# Mutational analysis of an antibody Fv designed against a DUF721 protein

The target is a DUF721 domain-containing protein from an Omnitrophica bacterium.

Target sequence (residues cited without a prefix): MPDSFKESLHNLLQKLEKQKSQWERILNAWNRIGEKFKDYAHPALFRKGVLVIDVDDSNWLYFLNLKKKELLEELNKILTFPEIKEIRLRVR

Starting Fv (heavy chain H: and light chain L:, each numbered sequentially): VH: QVQLLESGGKLVKPGGSLRLSCAASGFTFSDYSMIWIRQAPGKGLEWISYIRRDDGKTIYADSLMGRFTISRDNAKNSLYLQMNSLRTEDTAVYYCARRRGSRGGGGGDDENRQHWGQGTLVTVSS VL: DIVMTQSPLSLPVTPGEPASISCRSSQSDTGALGLDLLEWYLQKPGQSPQLLIYLVSARVSGVPDRFSGSGSGTDFTLKISRVEAEDAGVYYCMQMFSLRYTFGGGTKVEIK

A model of the two together, with the target as the first chain:
């Protein structure tokens, strides 16, 4: 394999592994805070500091939005990394 | 159409065992956590057990003292309750119910409501 | 040992009059965000229970707006602004603590 291709593949694999590690850490933090919420709300993806959480319906969207800042703070207290900069909620 | 159908309730003697089944249809069973609730004749509702959709975590009412086991088979869309060391106070109608859990679920009507089965009667008597 | 206490146990109501049912828990929710996961159910004679209200005050789709839920912490209330004949049955509150579900003892609403 050409050296430039080998370096590009290595960099891609490292990026994917970092993203997987970050995702696993976020899921573990969610399990600690969101135990009673797991039937109604669950993390869907994390990208560029934004955590997207799927919620059950519009009433869950409303009530969880009232606690969004607290949720963000509690998750970041557990995480040494990554830092969650924003939580977005969507009905799914 | 969402349906939950309990079966297996019958007359058993104290100390006996019985397995209840709950057949699910009309929704993606694996997306929902499930519970068992019972109601003794002329009495109120009593929660029995919970099983979570994702990791299968189980929780039981303390009053059961380890005599009951909840389980599920997602391939068969079925929920089970194994009841051992039955006592007369276990006489009740047993309901299965889905807890809300969603991966969308469309128009919001059925996904916004819990669904309970019709119940199955367990009688524990000499 | 969490106990949900309902009052009254029996509530005869004249059609068109309001009704109020109280539910009190022995403990407040100790979850991280403090959200109250309190639900109200109606069991009509010969039927399985049906969910009316969740998250203290959110009505299930199709439930008439004469039903309203309120409260926080340990004290919750279900109100029916004008009771109709079809509202007869036994009402239960239920709260979840650490995935454990505790029902109240029930309130029988009778139409007179």
């Amino acid at each position: 394999m050409p050296d430039s291709f080998k370096e590009s593949l290595h960099n891609l694999l490292q990026k994917l592994e970092k993203q997987k590690s970050q995702w696993e850490r976020i899921l573990n933090a969610w399990n600690r805070i969101g135990e009673k919420f797991k039937d109604y709300a669950h993390p869907a993806l994390f990208r560029k500091g934004v955590l997207v959480i799927d919620v059950d319906d519009s009433n869950w969207l409303y009530f969880l939005n009232l606690k969004k800042k607290e949720l963000l703070e509690e998750l970041n207290k557990i995480l040494t990394f990554p830092e969650i900069k924003e939580i977005r909620l969507r009905v799914r | 159409q969402v349906q939950l159908l309990e079966s297996g309730g019958k007359l058993v003697k104290p100390g006996g065992s019985l397995r209840l089944s709950c057949a699910a249809s009309g929704f993606t069973f694996s997306d929902y956590s499930m519970i068992w609730i019972r109601q003794a004749p002329g009495k109120g509702l009593e929660w029995i057990s919970y099983i979570r959709r994702d990791d299968g975590k189980t929780i039981y009412a303390d009053s059961l003292m380890g005599r009951f086991t909840i389980s599920r088979d997602n391939a068969k869309n079925s929920l089970y309750l194994q009841m051992n060391s039955l006592r007369t106070e276990d006489t009740a109608v047993y309901y299965c119910a889905r807890r809300r859990g969603s991966r969308g679920g469309g128009g919001g009507d059925d996904e916004n409501r819990q669904h309970w089965g019709q119940g199955t009667l367990v009688t524990v008597s000499s | 040992d969490i106990v949900m206490t309902q009052s009254p146990l029996s509530l005869p109501v004249t059609p068109g009059e309001p009704a109020s049912i109280s539910c009190r828990s022995s403990q407040s929710d100790t979850g991280a965000l403090g959200l109250d996961l309190l639900e109200w159910y109606l069991q009509k004679p010969g039927q399985s229970p049906q969910l009316l209200i969740y998250l203290v005050s959110a009505r299930v789709s199709g439930v008439p707006d004469r039903f309203s839920g309120s409260g926080s912490g340990t004290d919750f209330t279900l109100k029916i602004s004008r009771v109709e004949a079809e509202d007869a049955g036994v009402y239960y509150c239920m709260q979840m603590f650490s995935l454990r579900y505790t029902f109240g003892g029930g309130t029988k609403v009778e139409i007179k």

All structures and binding outcomes described here are computed predictions, and none has been measured.

## 1. H:G101P/L:L99F

In the starting Fv, which serves as the initial working design, H:G101 of CDR-H3 grazes target residues D39 and D56, and L:L99 of CDR-L3 rests against E35. Introduced together, H:G101P/L:L99F are predicted to loosen binding greatly and are discarded. No reliable complex emerges. Proline may restrict the loop, or phenylalanine may crowd E35, but the two effects cannot be separated.

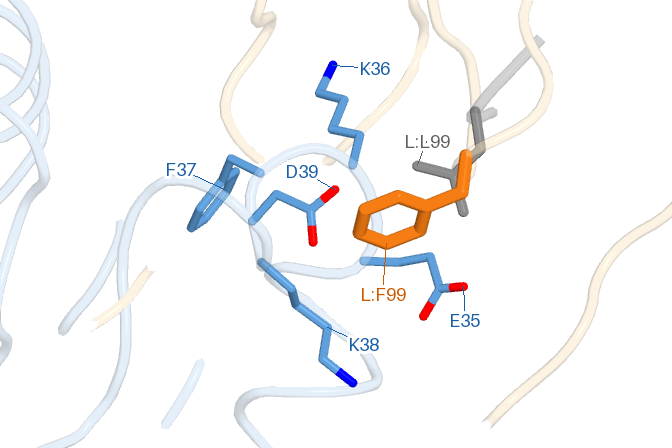
L:L99F beside target E35, K36 and K38, with the old side chain gray, the new one orange and target residues blue. Throughout, dashed lines are the polar contacts of just the one model drawn; the text follows the consensus of the predictions, so the two can differ.

## 2. H:G101N/L:D29T/L:L35R

This variant alters H:G101 and two CDR-L1 residues. L:D29 forms a salt bridge with K36, while L:L35 hydrogen-bonds to K36 through its backbone and lies against F37 and K67. In short, much worse binding is expected, and the working design stands. The pose is uncertain, but removing an acid and adding arginine near two target lysines is plausibly unfavorable.

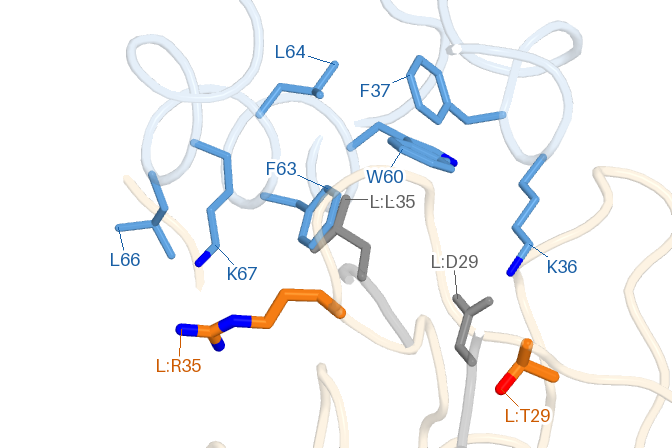
L:L35R and L:D29T with target K36, F37, W60 and K67.

## 3. H:N112D/L:A58V

H:N112 of CDR-H3 only brushes D57, and L:A58 of CDR-L2 sits against N59. Compared with the working design, the variant is judged far worse in predicted binding and is dropped. It cannot be placed confidently on the target. The new aspartate might repel D57, or the branched valine might not fit where alanine does.

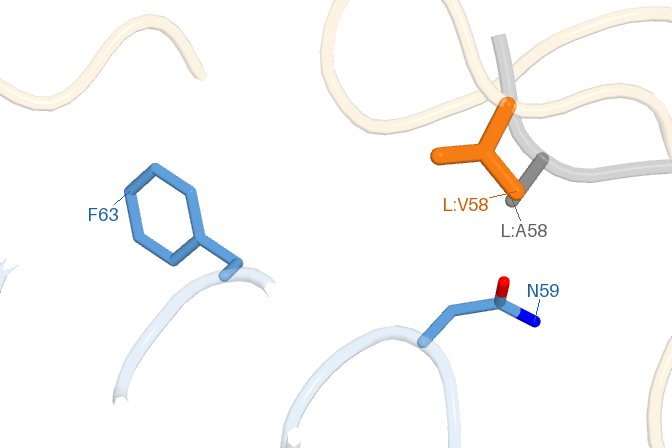
L:A58V beside target N59 and F63.

## 4. H:R100Q/H:G101A/L:D29F

H:R100 lies against Y40 and forms salt bridges with D56 and D57. It changes here along with its lightly engaged neighbor H:G101 and with L:D29, the partner of K36. Predicted affinity declines steeply, so nothing is retained. No dependable pose is available, although the removal of complementary charges from both chains is a likely cause.

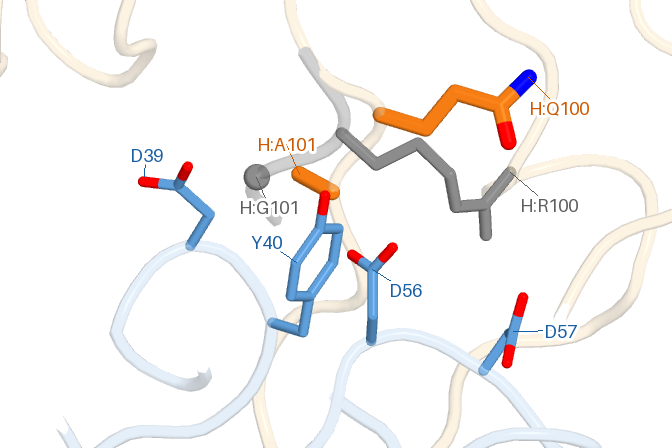
H:R100Q/H:G101A laid onto the working design's pose, near target D39, Y40, D56 and D57.

## 5. H:S33K/H:R99S

H:S33 of CDR-H1 hydrogen-bonds to D39, and H:R99 of CDR-H3 to Y40. Built into the working design, these mutations weaken modelled binding and are set aside. The new contacts are unresolved. Lysine complements D39 in charge but may be too long for the serine's place, while serine probably cannot reach Y40 as arginine does.

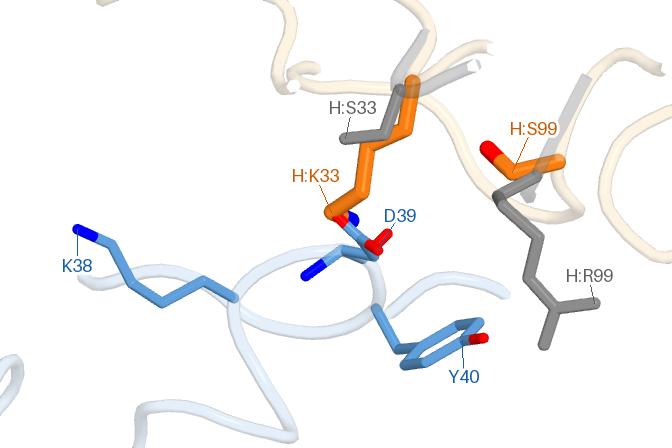
H:S33K/H:R99S laid onto the working design's pose, near target K38, D39 and Y40.

## 6. H:G104R/L:L55F

H:G104 of CDR-H3 shares a main-chain hydrogen bond with R92, and L:L55 of CDR-L2 nestles against W60 and F63. The prediction is for much worse binding, and neither mutation is kept. Without a trustworthy pose, the explanation is tentative: arginine could repel R92, and phenylalanine could overfill the space beside the two aromatic rings.

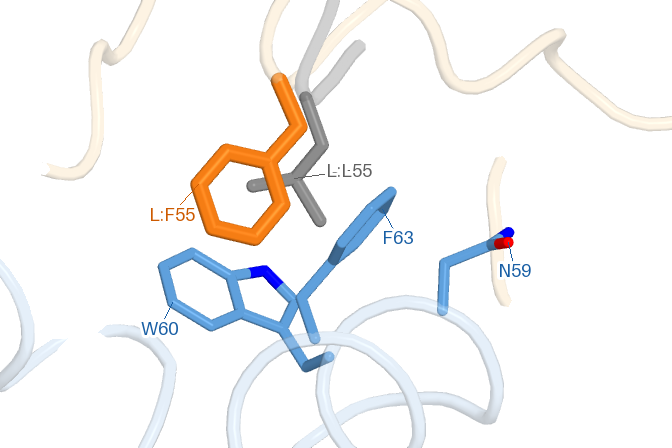
L:L55F with target N59, W60 and F63.

## 7. H:G101A/L:L55F

The same replacement of the leucine beside W60 and F63 is now paired with alanine at H:G101, near D39 and D56. Set against the working design, its computed binding is far worse, and it is rejected. Again no pose is convincing. The recurrence casts suspicion on L:L55F, but H:G101A also appears in variant 4, so neither is isolated.

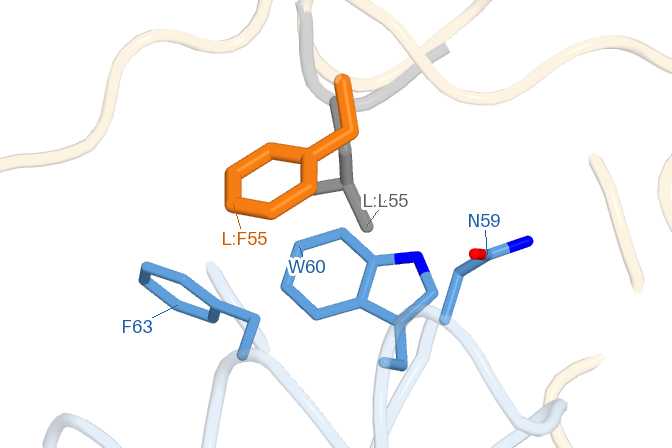
L:L55F in this variant, next to target N59, W60 and F63.

## 8. H:R53Y/H:R100F/H:G101R

H:R53 of CDR-H2 hydrogen-bonds to H42, H:R100 engages Y40, D56 and D57, and H:G101 skims D39 and D56. Predicted affinity falls far below that of the working design, which is retained. The complex is poorly defined. Phenylalanine cannot reproduce the salt bridges of H:R100, and an arginine one position along may be unable to compensate.

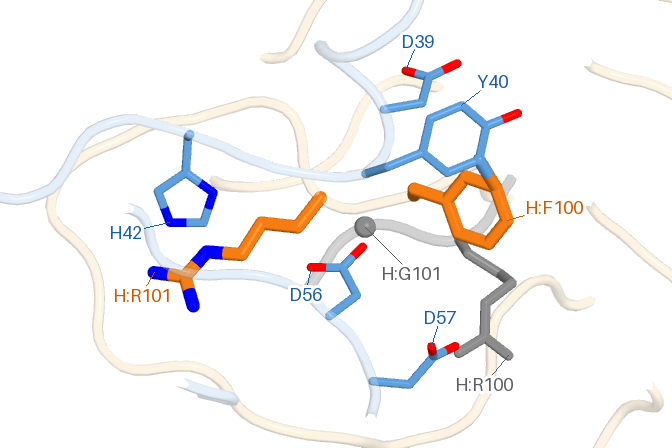
H:R100F/H:G101R with target D39, Y40, H42, D56 and D57.

## 9. H:N112E/L:F97L

H:N112 makes marginal contact with D57, and L:F97 of CDR-L3 has no persistent target partner. Together, the mutations are predicted to tighten binding, and this variant becomes the working design. Neither new residue contacts the target steadily, but H:R113 gains a salt bridge with D56. The benefit may therefore be indirect, perhaps through a shift in CDR-H3, and cannot be assigned to either mutation.

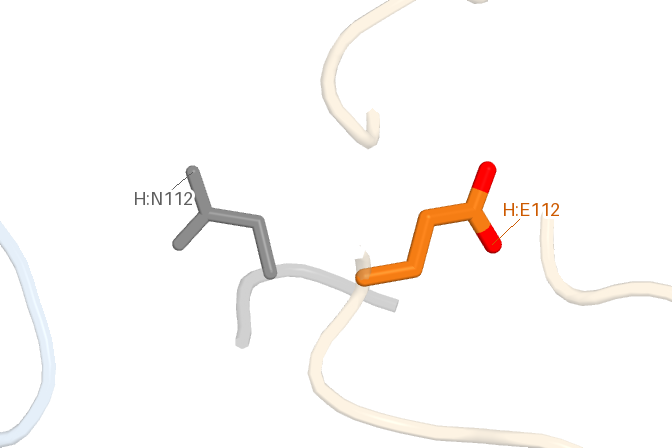
H:N112E, with the previous binder laid onto the new pose and no target residue close enough to draw.

## 10. H:R103G/H:R113Q

Of these CDR-H3 arginines, H:R103 just reaches R92, while H:R113 lies against D56 and pairs with its charge. Much worse binding is expected, so both arginines stay. The variant has no reliable pose. Loss of the D56 salt bridge is a reasonable explanation, although glycine may also make the loop too mobile.

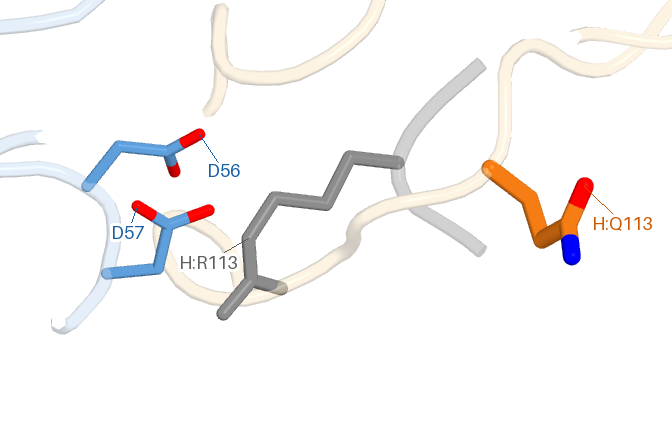
H:R113Q laid onto the working design's pose, beside target D56 and D57.

## 11. H:S102T/L:Y54F

In the working design, H:S102 of CDR-H3 lightly touches D39, H42 and D56. The framework residue L:Y54 contacts D57 and N59 and hydrogen-bonds to both. On comparison, the variant's modelled binding is judged far worse, and it is not adopted.

L:F54 still meets N59 but makes neither hydrogen bond. H:T102 settles against D39, and H:R103 gains a backbone hydrogen bond to D56, while H:R113 loses its salt bridge there. The missing tyrosine hydroxyl and the broken charge pair probably outweigh the gains.

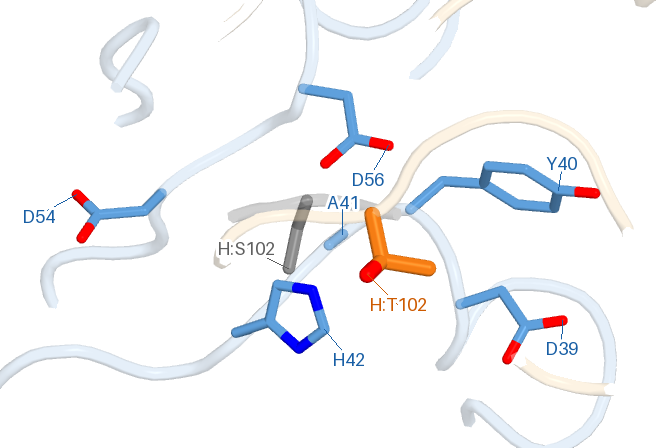
H:S102T with target D39, Y40, H42 and D56.

## 12. H:S102G/L:L33I

The lightly engaged H:S102 now changes alongside L:L33 of CDR-L1, which lies against F37, E70 and L71 and hydrogen-bonds to K67 through its backbone. Predicted affinity improves, and both mutations enter the working design.

L:I33 lacks that hydrogen bond but extends its packing to K67 and E74. H:G102 gains a backbone hydrogen bond to R92, although H:R53 now sits near the like charge of R92. Isoleucine may fit this helical surface better, and glycine may let CDR-H3 adjust, but their shares are unknown.

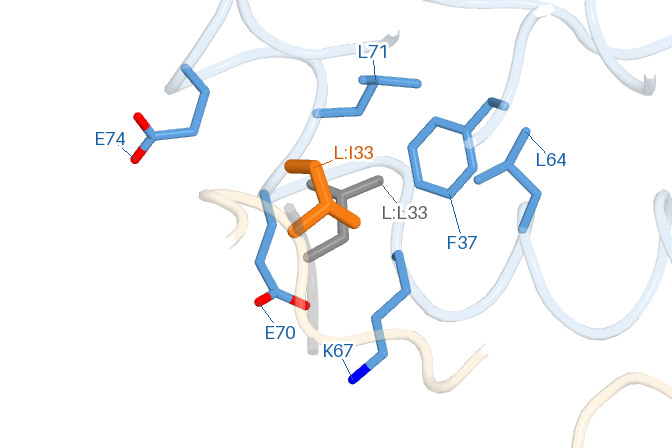
L:L33I among target F37, K67, E70, L71 and E74.

## 13. H:R53Y/H:G101R/L:A32P

H:R53 hydrogen-bonds to H42 while lying near the positive R92. H:G101 grazes D39, D56 and R92, and L:A32 of CDR-L1 touches E74. Engineered into the working design, the three mutations tighten predicted binding and are carried forward.

H:Y53 hydrogen-bonds to the K38 backbone, H:R101 rests on D56 and bonds to it through its own backbone, and L:P32 contacts target I33 as well as E74. H:D54 gains a salt bridge with K38. H:R100 trades its D57 salt bridge for contact with D39 and a hydrogen bond to H42, and H:G102 loses its bond to R92.

Relief of repulsion near R92 and a stiffer CDR-L1 may both contribute. Both heavy-chain mutations also occur in variant 8, which points to H:R100F as the liability there, although the backgrounds differ.

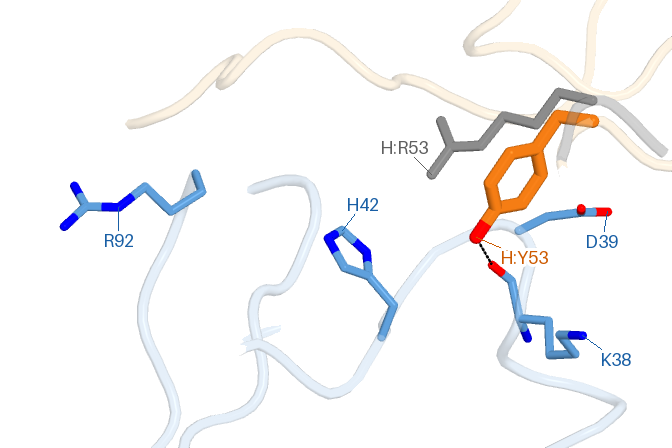
H:R53Y with target K38, D39, H42 and R92.

## 14. H:Y53G/L:S57A

H:Y53 bonds to the K38 backbone, whereas L:S57 of CDR-L2 scarcely reaches F63. In brief, worse binding is predicted, and the working design is unchanged. Neither replacement holds a steady contact, and the salt bridge between H:D54 and K38 disappears. H:R100 shifts from D39 and H42 to Y40 and D57, and H:R113 also leans on D57. The tyrosine may thus help organize its neighbors, though the light-chain mutation could contribute.

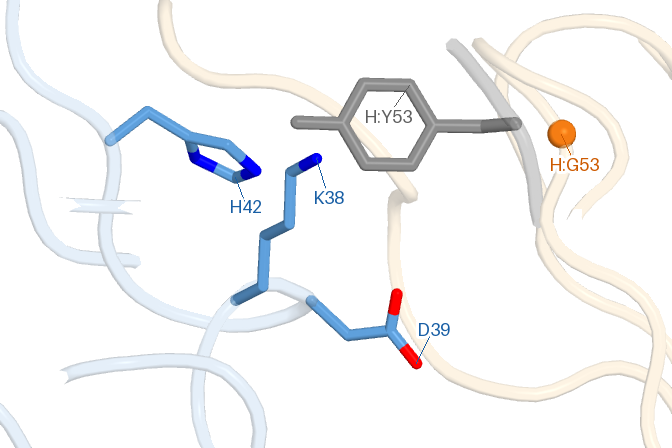
H:Y53G beside target K38, D39 and H42.

## 15. H:S33R/L:I33K

H:S33 hydrogen-bonds to D39. L:I33 sits among target I33, F37, K67, E70, L71 and E74, with a backbone hydrogen bond to K36. Relative to the working design, computed binding is far worse, and the variant is discarded.

The Fv adopts a different pose, in which H:R33 merely brushes R92 and L:K33 brushes N65 and K68. Despite the acids near both original sites, long cationic side chains probably suit neither the close approach to D39 nor the partly hydrophobic patch around F37.

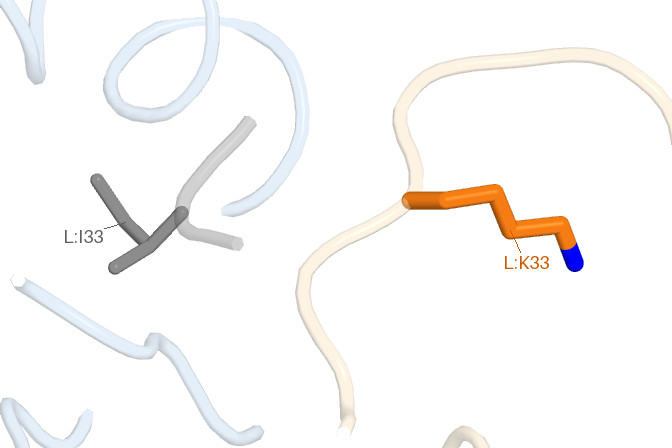
L:I33K, with the previous binder laid onto the new pose and no target residue within drawing range.

## 16. H:D109Y/L:M96D

H:D109 of CDR-H3 has only glancing contact with D57 and S58, and L:M96 of CDR-L3 lies against K36. Predicted affinity declines, and neither mutation is kept.

H:Y109 finds no steady partner, and L:D96 grazes Y40 instead of pairing with K36. H:R100 gains contact with Y40 and the H:G102 backbone bonds to H42, but the links from H:D55 to K38, H:R100 to H42 and L:P32 to target I33 are lost. Aspartate may be too short and polar to replace methionine's packing.

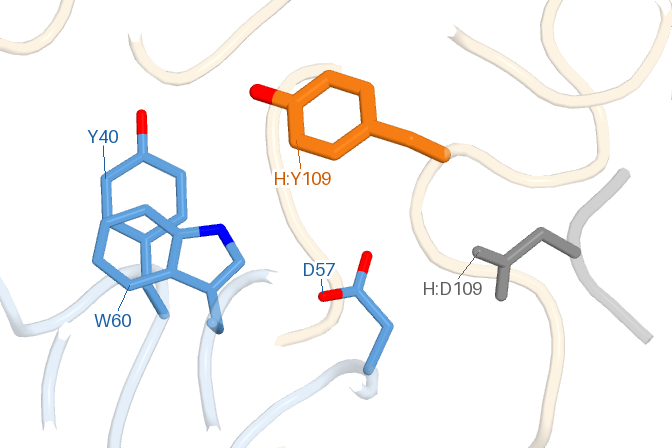
H:D109Y near target Y40, D57 and W60, with the previous binder laid onto the new pose.

## 17. H:R52F/H:Y53F

In CDR-H2, H:R52 forms a salt bridge with E35 and lies against K38 despite their like charges, while H:Y53 bonds to the K38 backbone. Placed in the working design, the two phenylalanines loosen predicted binding and are rejected.

H:F52 still contacts K38 but cannot pair with E35, and H:F53 only skims K38 and D39. H:R100 loses its H42 hydrogen bond and settles against Y40 and D56. The lost polar interactions appear to matter more than any relief of repulsion at K38.

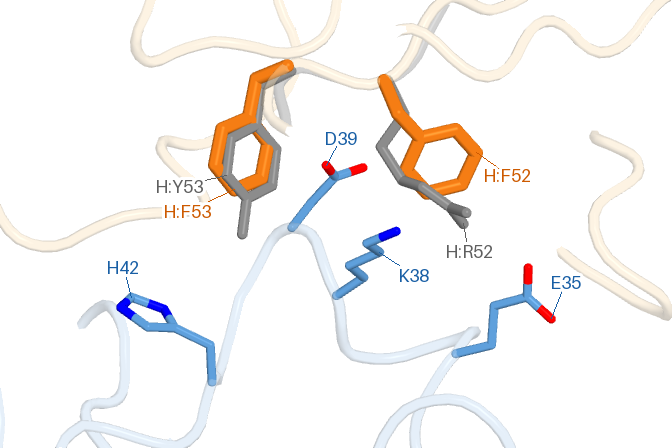
H:R52F/H:Y53F with target E35, K38, D39 and H42.

## The resulting design and the target's preferences

Variant 13 is the best design overall and is predicted to bind far better than the starting Fv, with a confidently modelled interface. It carries H:R53Y/H:G101R/H:S102G/H:N112E and L:A32P/L:L33I/L:F97L.

Final sequence: VH: QVQLLESGGKLVKPGGSLRLSCAASGFTFSDYSMIWIRQAPGKGLEWISYIRYDDGKTIYADSLMGRFTISRDNAKNSLYLQMNSLRTEDTAVYYCARRRRGRGGGGGDDEERQHWGQGTLVTVSS VL: DIVMTQSPLSLPVTPGEPASISCRSSQSDTGPIGLDLLEWYLQKPGQSPQLLIYLVSARVSGVPDRFSGSGSGTDFTLKISRVEAEDAGVYYCMQMLSLRYTFGGGTKVEIK

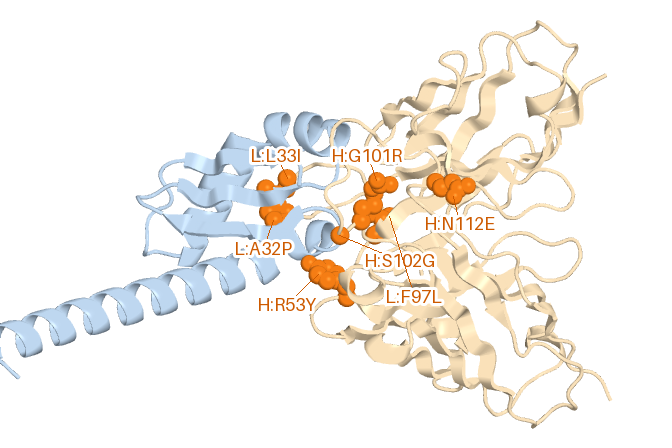
The final complex, with the target pale blue, the binder pale orange and side chains that differ from the start as orange spheres.

Because every variant combines mutations, preferences at single positions remain inferences. In the heavy chain, the predictions favor a polar network. H:R52 and H:K57 pair with E35, H:D54 and H:D55 pair with K38, and tyrosine at H:53 supplies a hydroxyl to the K38 backbone. The small H:S33 joins H:Y50 in bonding to D39, while arginines at H:99, H:100, H:101 and H:113 cover Y40, H42 and the acidic D56 and D57.

In the light chain, the predictions favor nonaromatic hydrophobic side chains on the target's helices: L:P32, L:I33 and L:L35 around target I33, F37 and L71, leucines at L:37 and L:55 against W60, and L:M96 against K36. L:D29 adds a negative charge for K36, and the L:Y54 hydroxyl serves D57 and N59.

The predictions disfavor removing these charges and hydroxyls, putting charged residues at packing positions, and enlarging residues that already fit, such as H:S33, L:L55 and L:A58. Every predicted gain includes a change at a lightly engaged CDR-H3 position, but so do many losses, so such changes look most promising when the side chains that carry the interface keep their character.